Nanobody Design Against a Bacterial DUF2442 Domain-Containing Protein

The surface this nanobody covers on its target, a bacterial DUF2442 domain-containing protein, spans a strand, helical segments and nearby loops, and mixes aromatic side chains with acidic ones. All structures and outcomes here are predictions, with no binding measurements behind them.

Target sequence: MNPRVKTVVAKDDHTLELQFESGEVGIYDFNPHLEFGIFQELKDLDYFRQARVENGTVAWPNEQDVCPDTLYEGSLKLANRDQS

Starting nanobody: QVQLVESGGGLVQPGGRLRLSCAASGFSLPPHFMQWYRQSPGTERELVAAIEIAGGMTDYGDSVKGRFTISRDNAKTTVYLEMNSLKPEDTATYYCSAYAGLVQYWGRGTQVTVSS

The predicted pose of the binder on its target:
Amino acid sequence: MNPRVKTVVAKDDHTLELQFESGEVGIYDFNPHLEFGIFQELKDLDYFRQARVENGTVAWPNEQDVCPDTLYEGSLKLANRDQS
Amino acid sequence: QVQLVESGGGLVQPGGRLRLSCAASGFSLPPHFMQWYRQSPGTERELVAAIEIAGGMTDYGDSVKGRFTISRDNAKTTVYLEMNSLKPEDTATYYCSAYAGLVQYWGRGTQVTVSS
Repeated sequence: MNPRVKTVVAKDDHTLELQFESGEVGIYDFNPHLEFGIFQELKDLDYFRQARVENGTVAWPNEQDVCPDTLYEGSLKLANRDQS
Repeated sequence: QVQLVESGGGLVQPGGRLRLSCAASGFSLPPHFMQWYRQSPGTERELVAAIEIAGGMTDYGDSVKGRFTISRDNAKTTVYLEMNSLKPEDTATYYCSAYAGLVQYWGRGTQVTVSS
């Protein structure tokens, strides 16, 4: 089972900075999702910034959510806390 | 080298069907999102179908809903576009696109022509 999302920060370029329960930090490019019908609302950065962690994944107030495997498998993993 | 290679295009009669394939190779970070776009001469490129690779969620352009299906193989390295009930309006170059990490990649395209 992939690690679940612990924290999220929405960025102004429609990426998500994610910390997973594993301690890994990743950047997820959310731009391709903006073409989906329920996700088109997220084009508005003020709304996109309302991203929150819910049930180990990322969700928004109007019932948009993302598969947690998508977030983990699709994130560009940065060095976690001990990058050399 | 990162590559997206489309195949399966061709000439087909109205009402016919085709299956396009897009094979992804050379990616160090696997694509998380793959799409089909199409473009006819003199028009803007339009999104045809998209698939979220890990979760399997799909979406379609309004003009193709109910006729086209995007899917992926078990290895998640190839996506398909099954096109049914084809119309002359579906004539276009079809391009595969993939998002991997922070980069969007494009294939070279495959021609689909729907004509009597």

Residues are numbered sequentially along each chain, without an antibody numbering scheme. Each mutant is built from and compared with the current lead, initially the starting nanobody.

1. Problem: What happens with tyrosine in place of Phe33, in the binder's CDR1 loop? Solution: Predicted affinity is far lower. Phenylalanine rests against target Pro32, His33 and Phe36, whereas the mutant cannot be placed reliably. The site may have no room for the added hydroxyl.

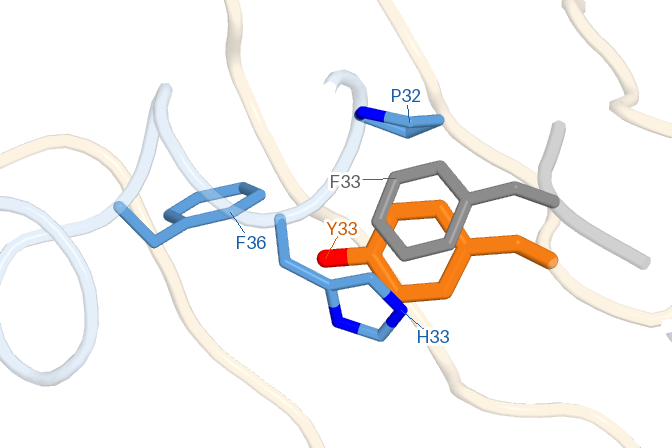
Tyrosine (orange) in place of binder Phe33 (gray), with target Pro32, His33 and Phe36 (blue). Throughout, dashed lines are the polar contacts of just the one model drawn; the text follows the consensus of the predictions, so the two can differ.

2. Problem: How does tyrosine in place of His32, also in CDR1, fare? Solution: It ranks better and becomes the current lead. Like histidine, it touches target Tyr28 and Gly74 and hydrogen-bonds to the Asp29 backbone, but it also reaches target Pro32. The larger ring plausibly covers this patch more fully.

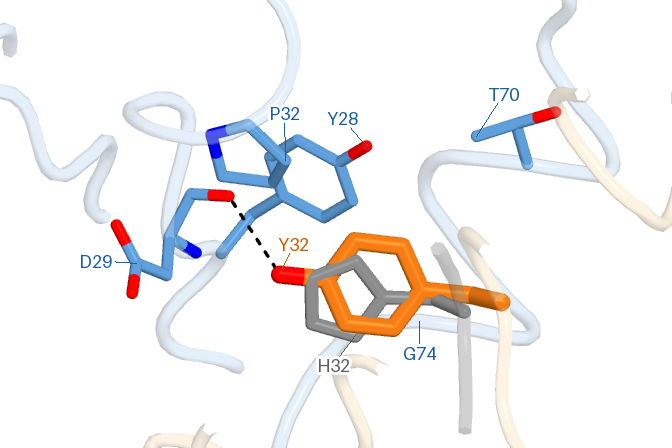
Tyrosine in place of binder His32, with target Tyr28, Asp29, Pro32 and Gly74.

3. Problem: What follows from alanine in place of Met57, in CDR2? Solution: The ranking hardly moves, and the swap is not kept. Methionine's contacts with target Phe36 and Phe39 disappear, as does binder Tyr32's with target Pro32, suggesting that they contribute little.

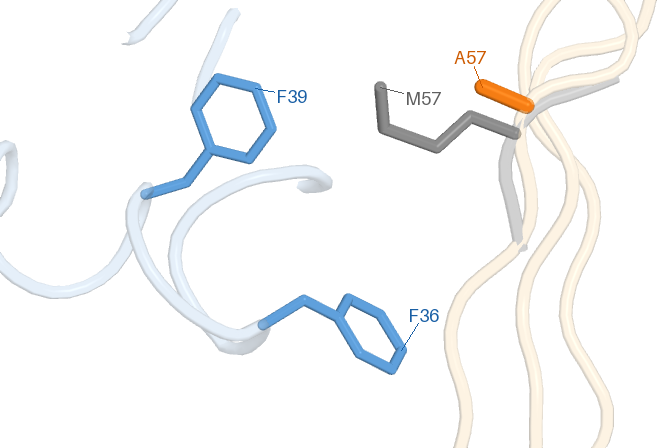
Alanine in place of binder Met57, with target Phe36 and Phe39.

4. Problem: How does tyrosine in place of CDR2's Asp59 compare? Solution: Predicted affinity is about the same, so aspartate stays. Tyrosine still touches target Phe36 and trades a hydrogen bond to the Gly37 backbone for contact with Phe39. Elsewhere, binder Ala54 reaches target Glu73 and the binder's Gly55 backbone hydrogen-bonds to target Thr70, while binder Tyr32 leaves target Pro32. Gains and losses may cancel.

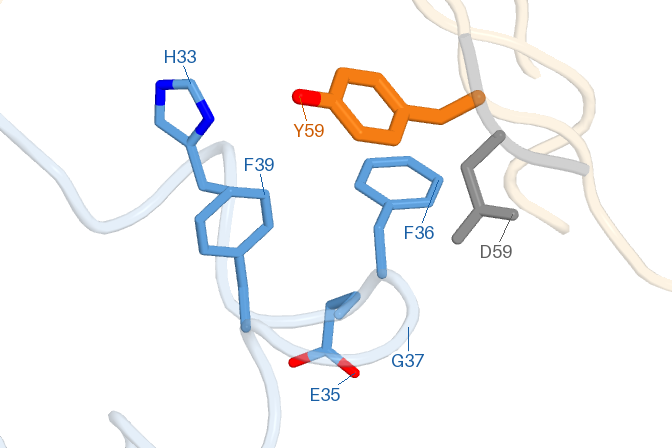
Tyrosine in place of binder Asp59, with target Phe36, Gly37 and Phe39.

5. Problem: What results from histidine in place of binder Phe33, together with tryptophan in place of Tyr99 in CDR3? Solution: This mutant ranks far worse. Both original rings touch target Pro32, and with them replaced no dependable binding arrangement emerges. Polar histidine may suit that spot poorly, but the pair alone cannot assign blame.

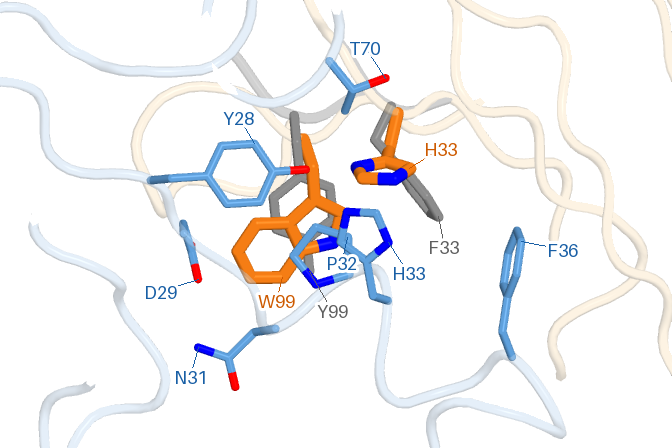
Histidine in place of binder Phe33 and tryptophan in place of Tyr99, overlaid on the earlier design's pose, with target Asp29, Pro32, His33 and Phe36.

6. Problem: What about tryptophan in place of binder Phe33, with threonine in place of Asp59? Solution: Predicted affinity is much lower. Both original residues touch target Phe36, and the mutant's position on the target is uncertain. The bulkier ring, the removal of aspartate's hydrogen bond, or both could be responsible.

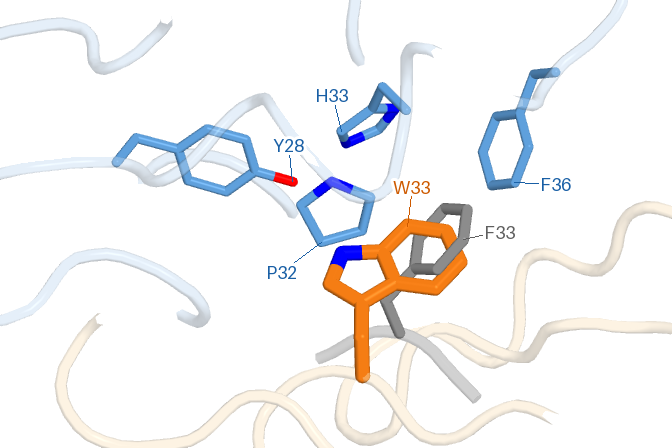
Tryptophan in place of binder Phe33, with target Tyr28, Pro32, His33 and Phe36.

7. Problem: Where does isoleucine in place of Ala54, in CDR2, rank? Solution: It ranks better and is carried forward. Alanine touches target Asp69 and Thr70, while isoleucine extends to Glu73 too, and binder Tyr99 gains target Asp29. Even acidic residues have nonpolar carbon stems, which the branched hydrocarbon probably covers.

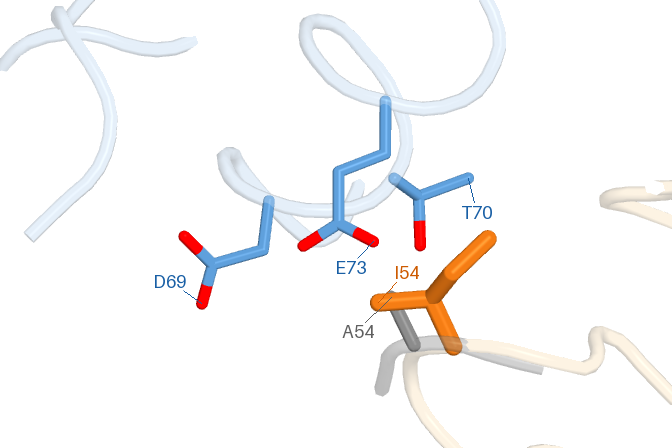
Isoleucine in place of binder Ala54, with target Asp69, Thr70 and Glu73.

8. Problem: What comes of threonine in place of Ser28 in CDR1, plus serine in place of Gly55 in CDR2? Solution: Predicted affinity is higher, and both swaps join the current lead. Position 28 has no lasting target contact either way. Glycine only grazes target Cys67 and Thr70, whereas serine settles against Cys67. Binder Glu52 gains target His33, and binder Tyr32 loses target Pro32. The direct gain in contact is at position 55, but neither swap is tested alone.

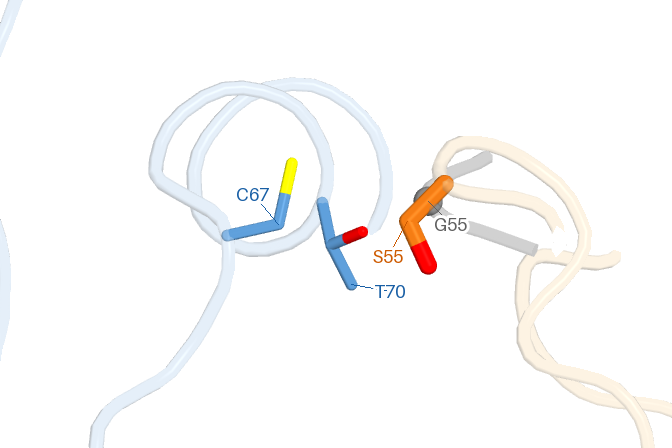
Serine in place of binder Gly55, with target Cys67 and Thr70.

9. Problem: What does asparagine in place of binder Phe33 do? Solution: The mutant ranks much worse. In the current lead, phenylalanine touches target Pro32 and His33, and asparagine retains only Pro32. A new hydrogen bond from binder Gln35 to that proline's backbone apparently cannot make up for the ring.

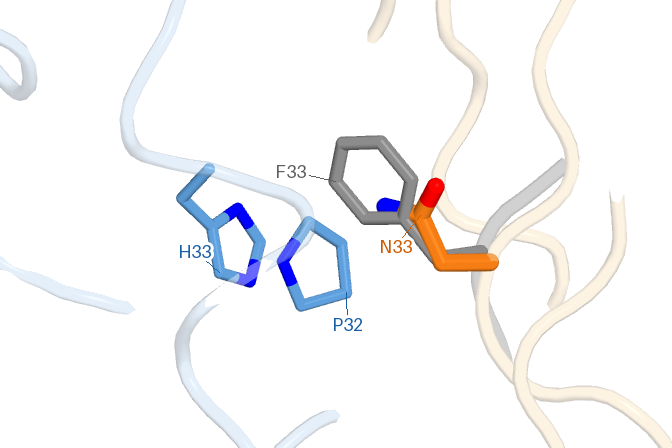
Asparagine in place of binder Phe33, with target Pro32 and His33.

10. Problem: How does leucine in place of binder Phe33 fare? Solution: Its predicted affinity is far lower. Leucine still meets target Pro32 and His33, but binder Tyr32 loses its hydrogen bond to target Asp29, and binder Glu52 loses both its bond and its packing with target Thr70. The flat ring may help seat these other residues.

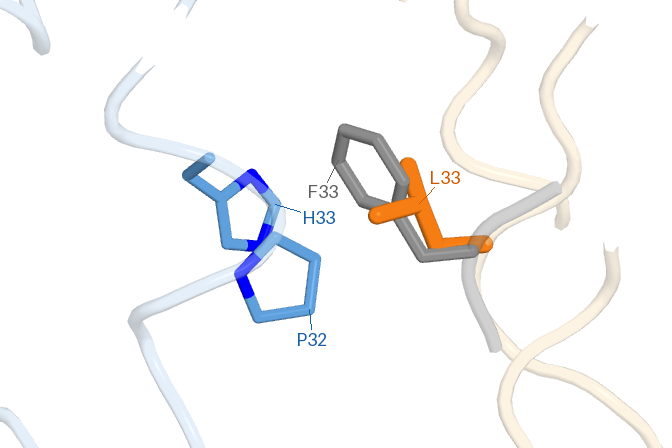
Leucine in place of binder Phe33, with target Pro32 and His33.

11. Problem: What happens with arginine in place of CDR1's Pro30 and tryptophan in place of CDR3's Tyr99? Solution: The mutant ranks about level, and neither swap is kept. Position 30 remains without steady target contact. Tryptophan adds target Asn31 to tyrosine's contacts with Asp29 and Pro32, while binder Leu29 gains target Leu76 and binder Tyr32 regains target Pro32. Extra contacts need not raise predicted affinity. Tolerance of tryptophan here also suggests that histidine is the liability in mutant 5.

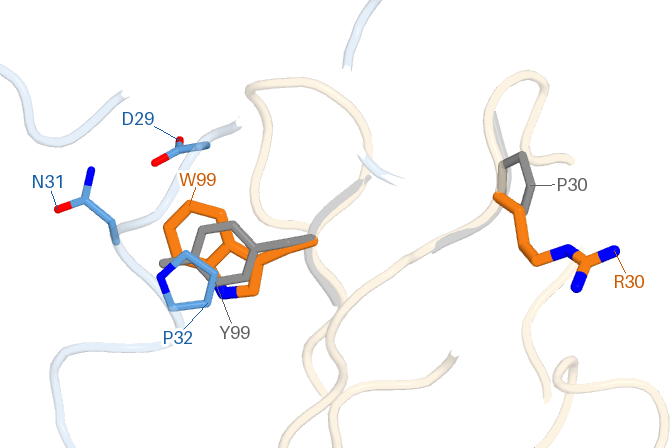
Tryptophan in place of binder Tyr99 and arginine in place of Pro30, with target Asp29, Asn31 and Pro32.

12. Problem: What is the effect of histidine in place of binder Tyr32, restoring the starting residue? Solution: It ranks worse, so tyrosine stays. Both touch target Tyr28 and Gly74 and hydrogen-bond to the Asp29 backbone. The preference agrees with mutant 2, but the contacts do not explain it.

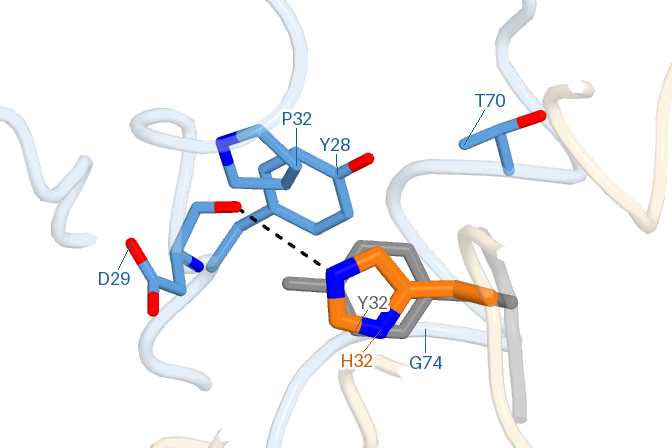
Histidine in place of binder Tyr32, with target Tyr28, Asp29 and Gly74.

13. Problem: How does glutamate in place of binder Ile54 compare? Solution: Predicted affinity is sharply lower. Contacts with target Asp69, Thr70 and Glu73 persist, but the new negative charge lies close to Glu73, making repulsion the likely cause. Binder Tyr99 also loses target Asp29.

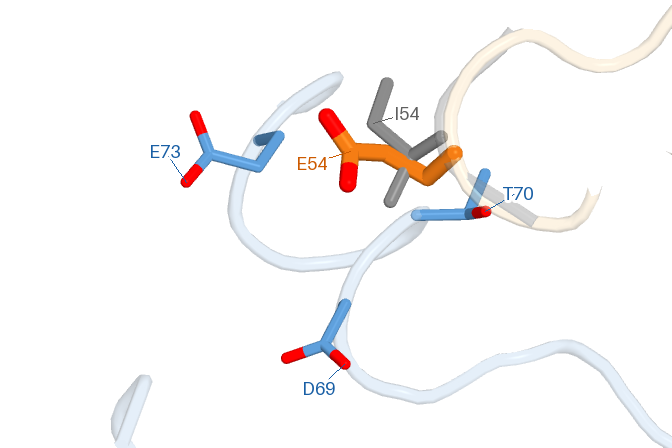
Glutamate in place of binder Ile54, with target Asp69, Thr70 and Glu73.

14. Problem: What results from isoleucine in place of binder Tyr32, with glutamate in place of Asp59? Solution: The pair ranks far worse. Isoleucine touches target Glu73 and Gly74, giving up Tyr28 and the Asp29 hydrogen bond. Glutamate keeps target Phe36 but misses the Gly37 bond. Binder Glu52 and Ser55 also part from target His33 and Cys67, respectively. The lost backbone bonds may matter, though each swap's share is unknown.

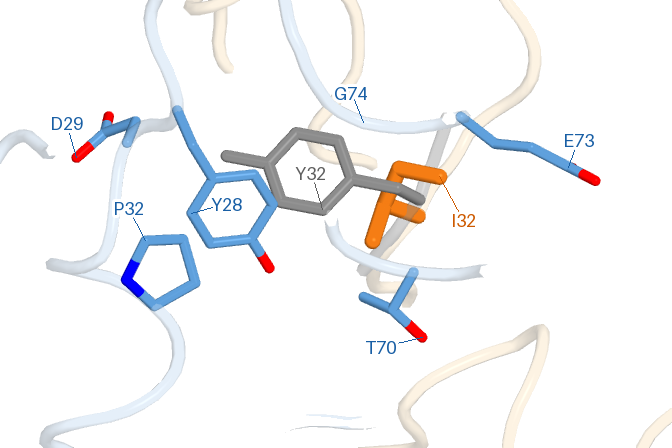
Isoleucine in place of binder Tyr32, with target Tyr28, Asp29, Glu73 and Gly74.

15. Problem: What about valine in place of binder Phe33? Solution: Predicted affinity is lower. Valine reaches target Pro32 but not His33, and packing lapses between binder Glu52 and target Thr70 and between binder Tyr99 and target Asp29. The contacts leave unclear why valine costs less than leucine.

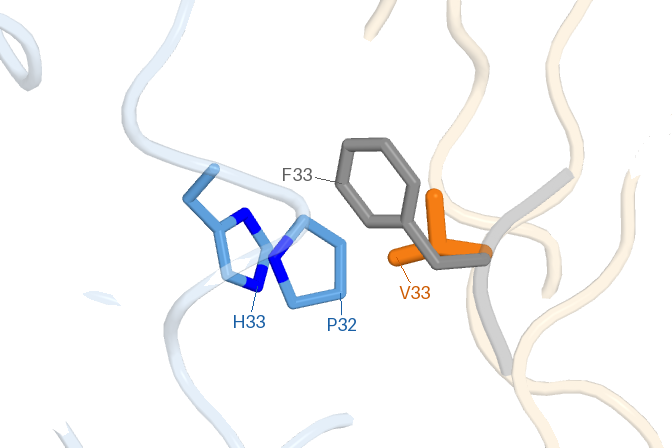
Valine in place of binder Phe33, with target Pro32 and His33.

16. Problem: Where does tyrosine in place of binder Ser55 rank? Solution: It ranks far worse. Serine sits against target Cys67, whereas the mutant yields no trustworthy complex. The space probably cannot hold a large ring.

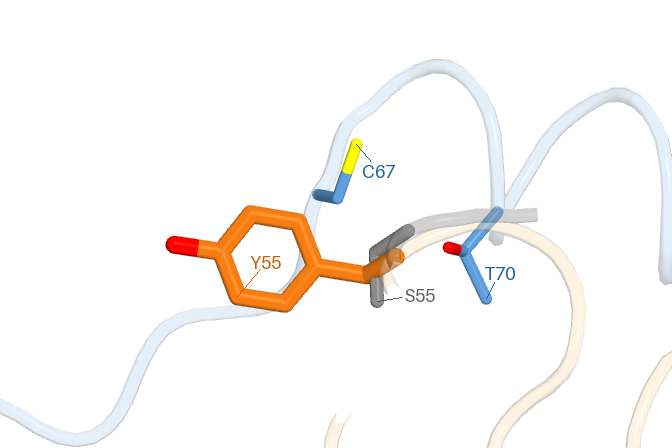
Tyrosine in place of binder Ser55, with target Cys67 and Thr70.

The best design overall is mutant 8, which ranks far better than the start and has a confidently predicted interface. It carries threonine in place of Ser28, tyrosine in place of His32, isoleucine in place of Ala54 and serine in place of Gly55.

Final nanobody: QVQLVESGGGLVQPGGRLRLSCAASGFTLPPYFMQWYRQSPGTERELVAAIEIISGMTDYGDSVKGRFTISRDNAKTTVYLEMNSLKPEDTATYYCSAYAGLVQYWGRGTQVTVSS

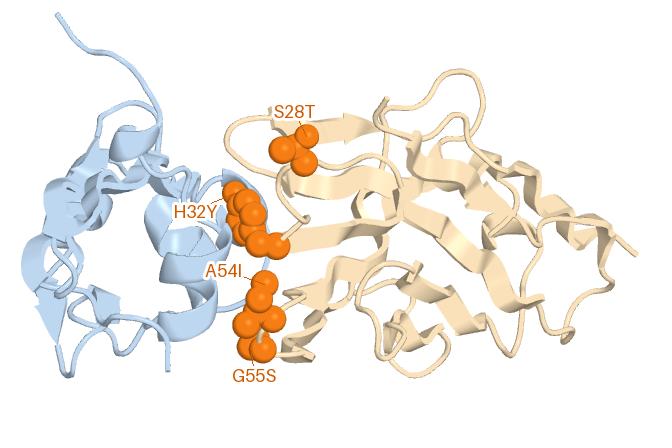
The final complex, with the target pale blue, the binder pale orange and side chains that differ from the start as orange spheres.

Against this target, the predictions favor adjacent aromatic rings in CDR1. Binder Phe33, on target Pro32 and His33, outranks every replacement tried, and binder Tyr32 covers target Tyr28 and Gly74 while bonding to the Asp29 backbone. In CDR2, they favor hydrophobic isoleucine at 54 against the acidic helix and a small residue such as serine at 55 beside target Cys67. The favored design also retains hydrogen bonds from binder Glu52 to target Thr70 and from binder Asp59 to target Gly37, although tyrosine at 59 ranks similarly. Binder position 57 tolerates trimming, and 99 appears to accept tyrosine or tryptophan. The changes to avoid, by these predictions, are replacing binder Phe33 or Tyr32, putting negative charge at 54 and adding a bulky ring at 55.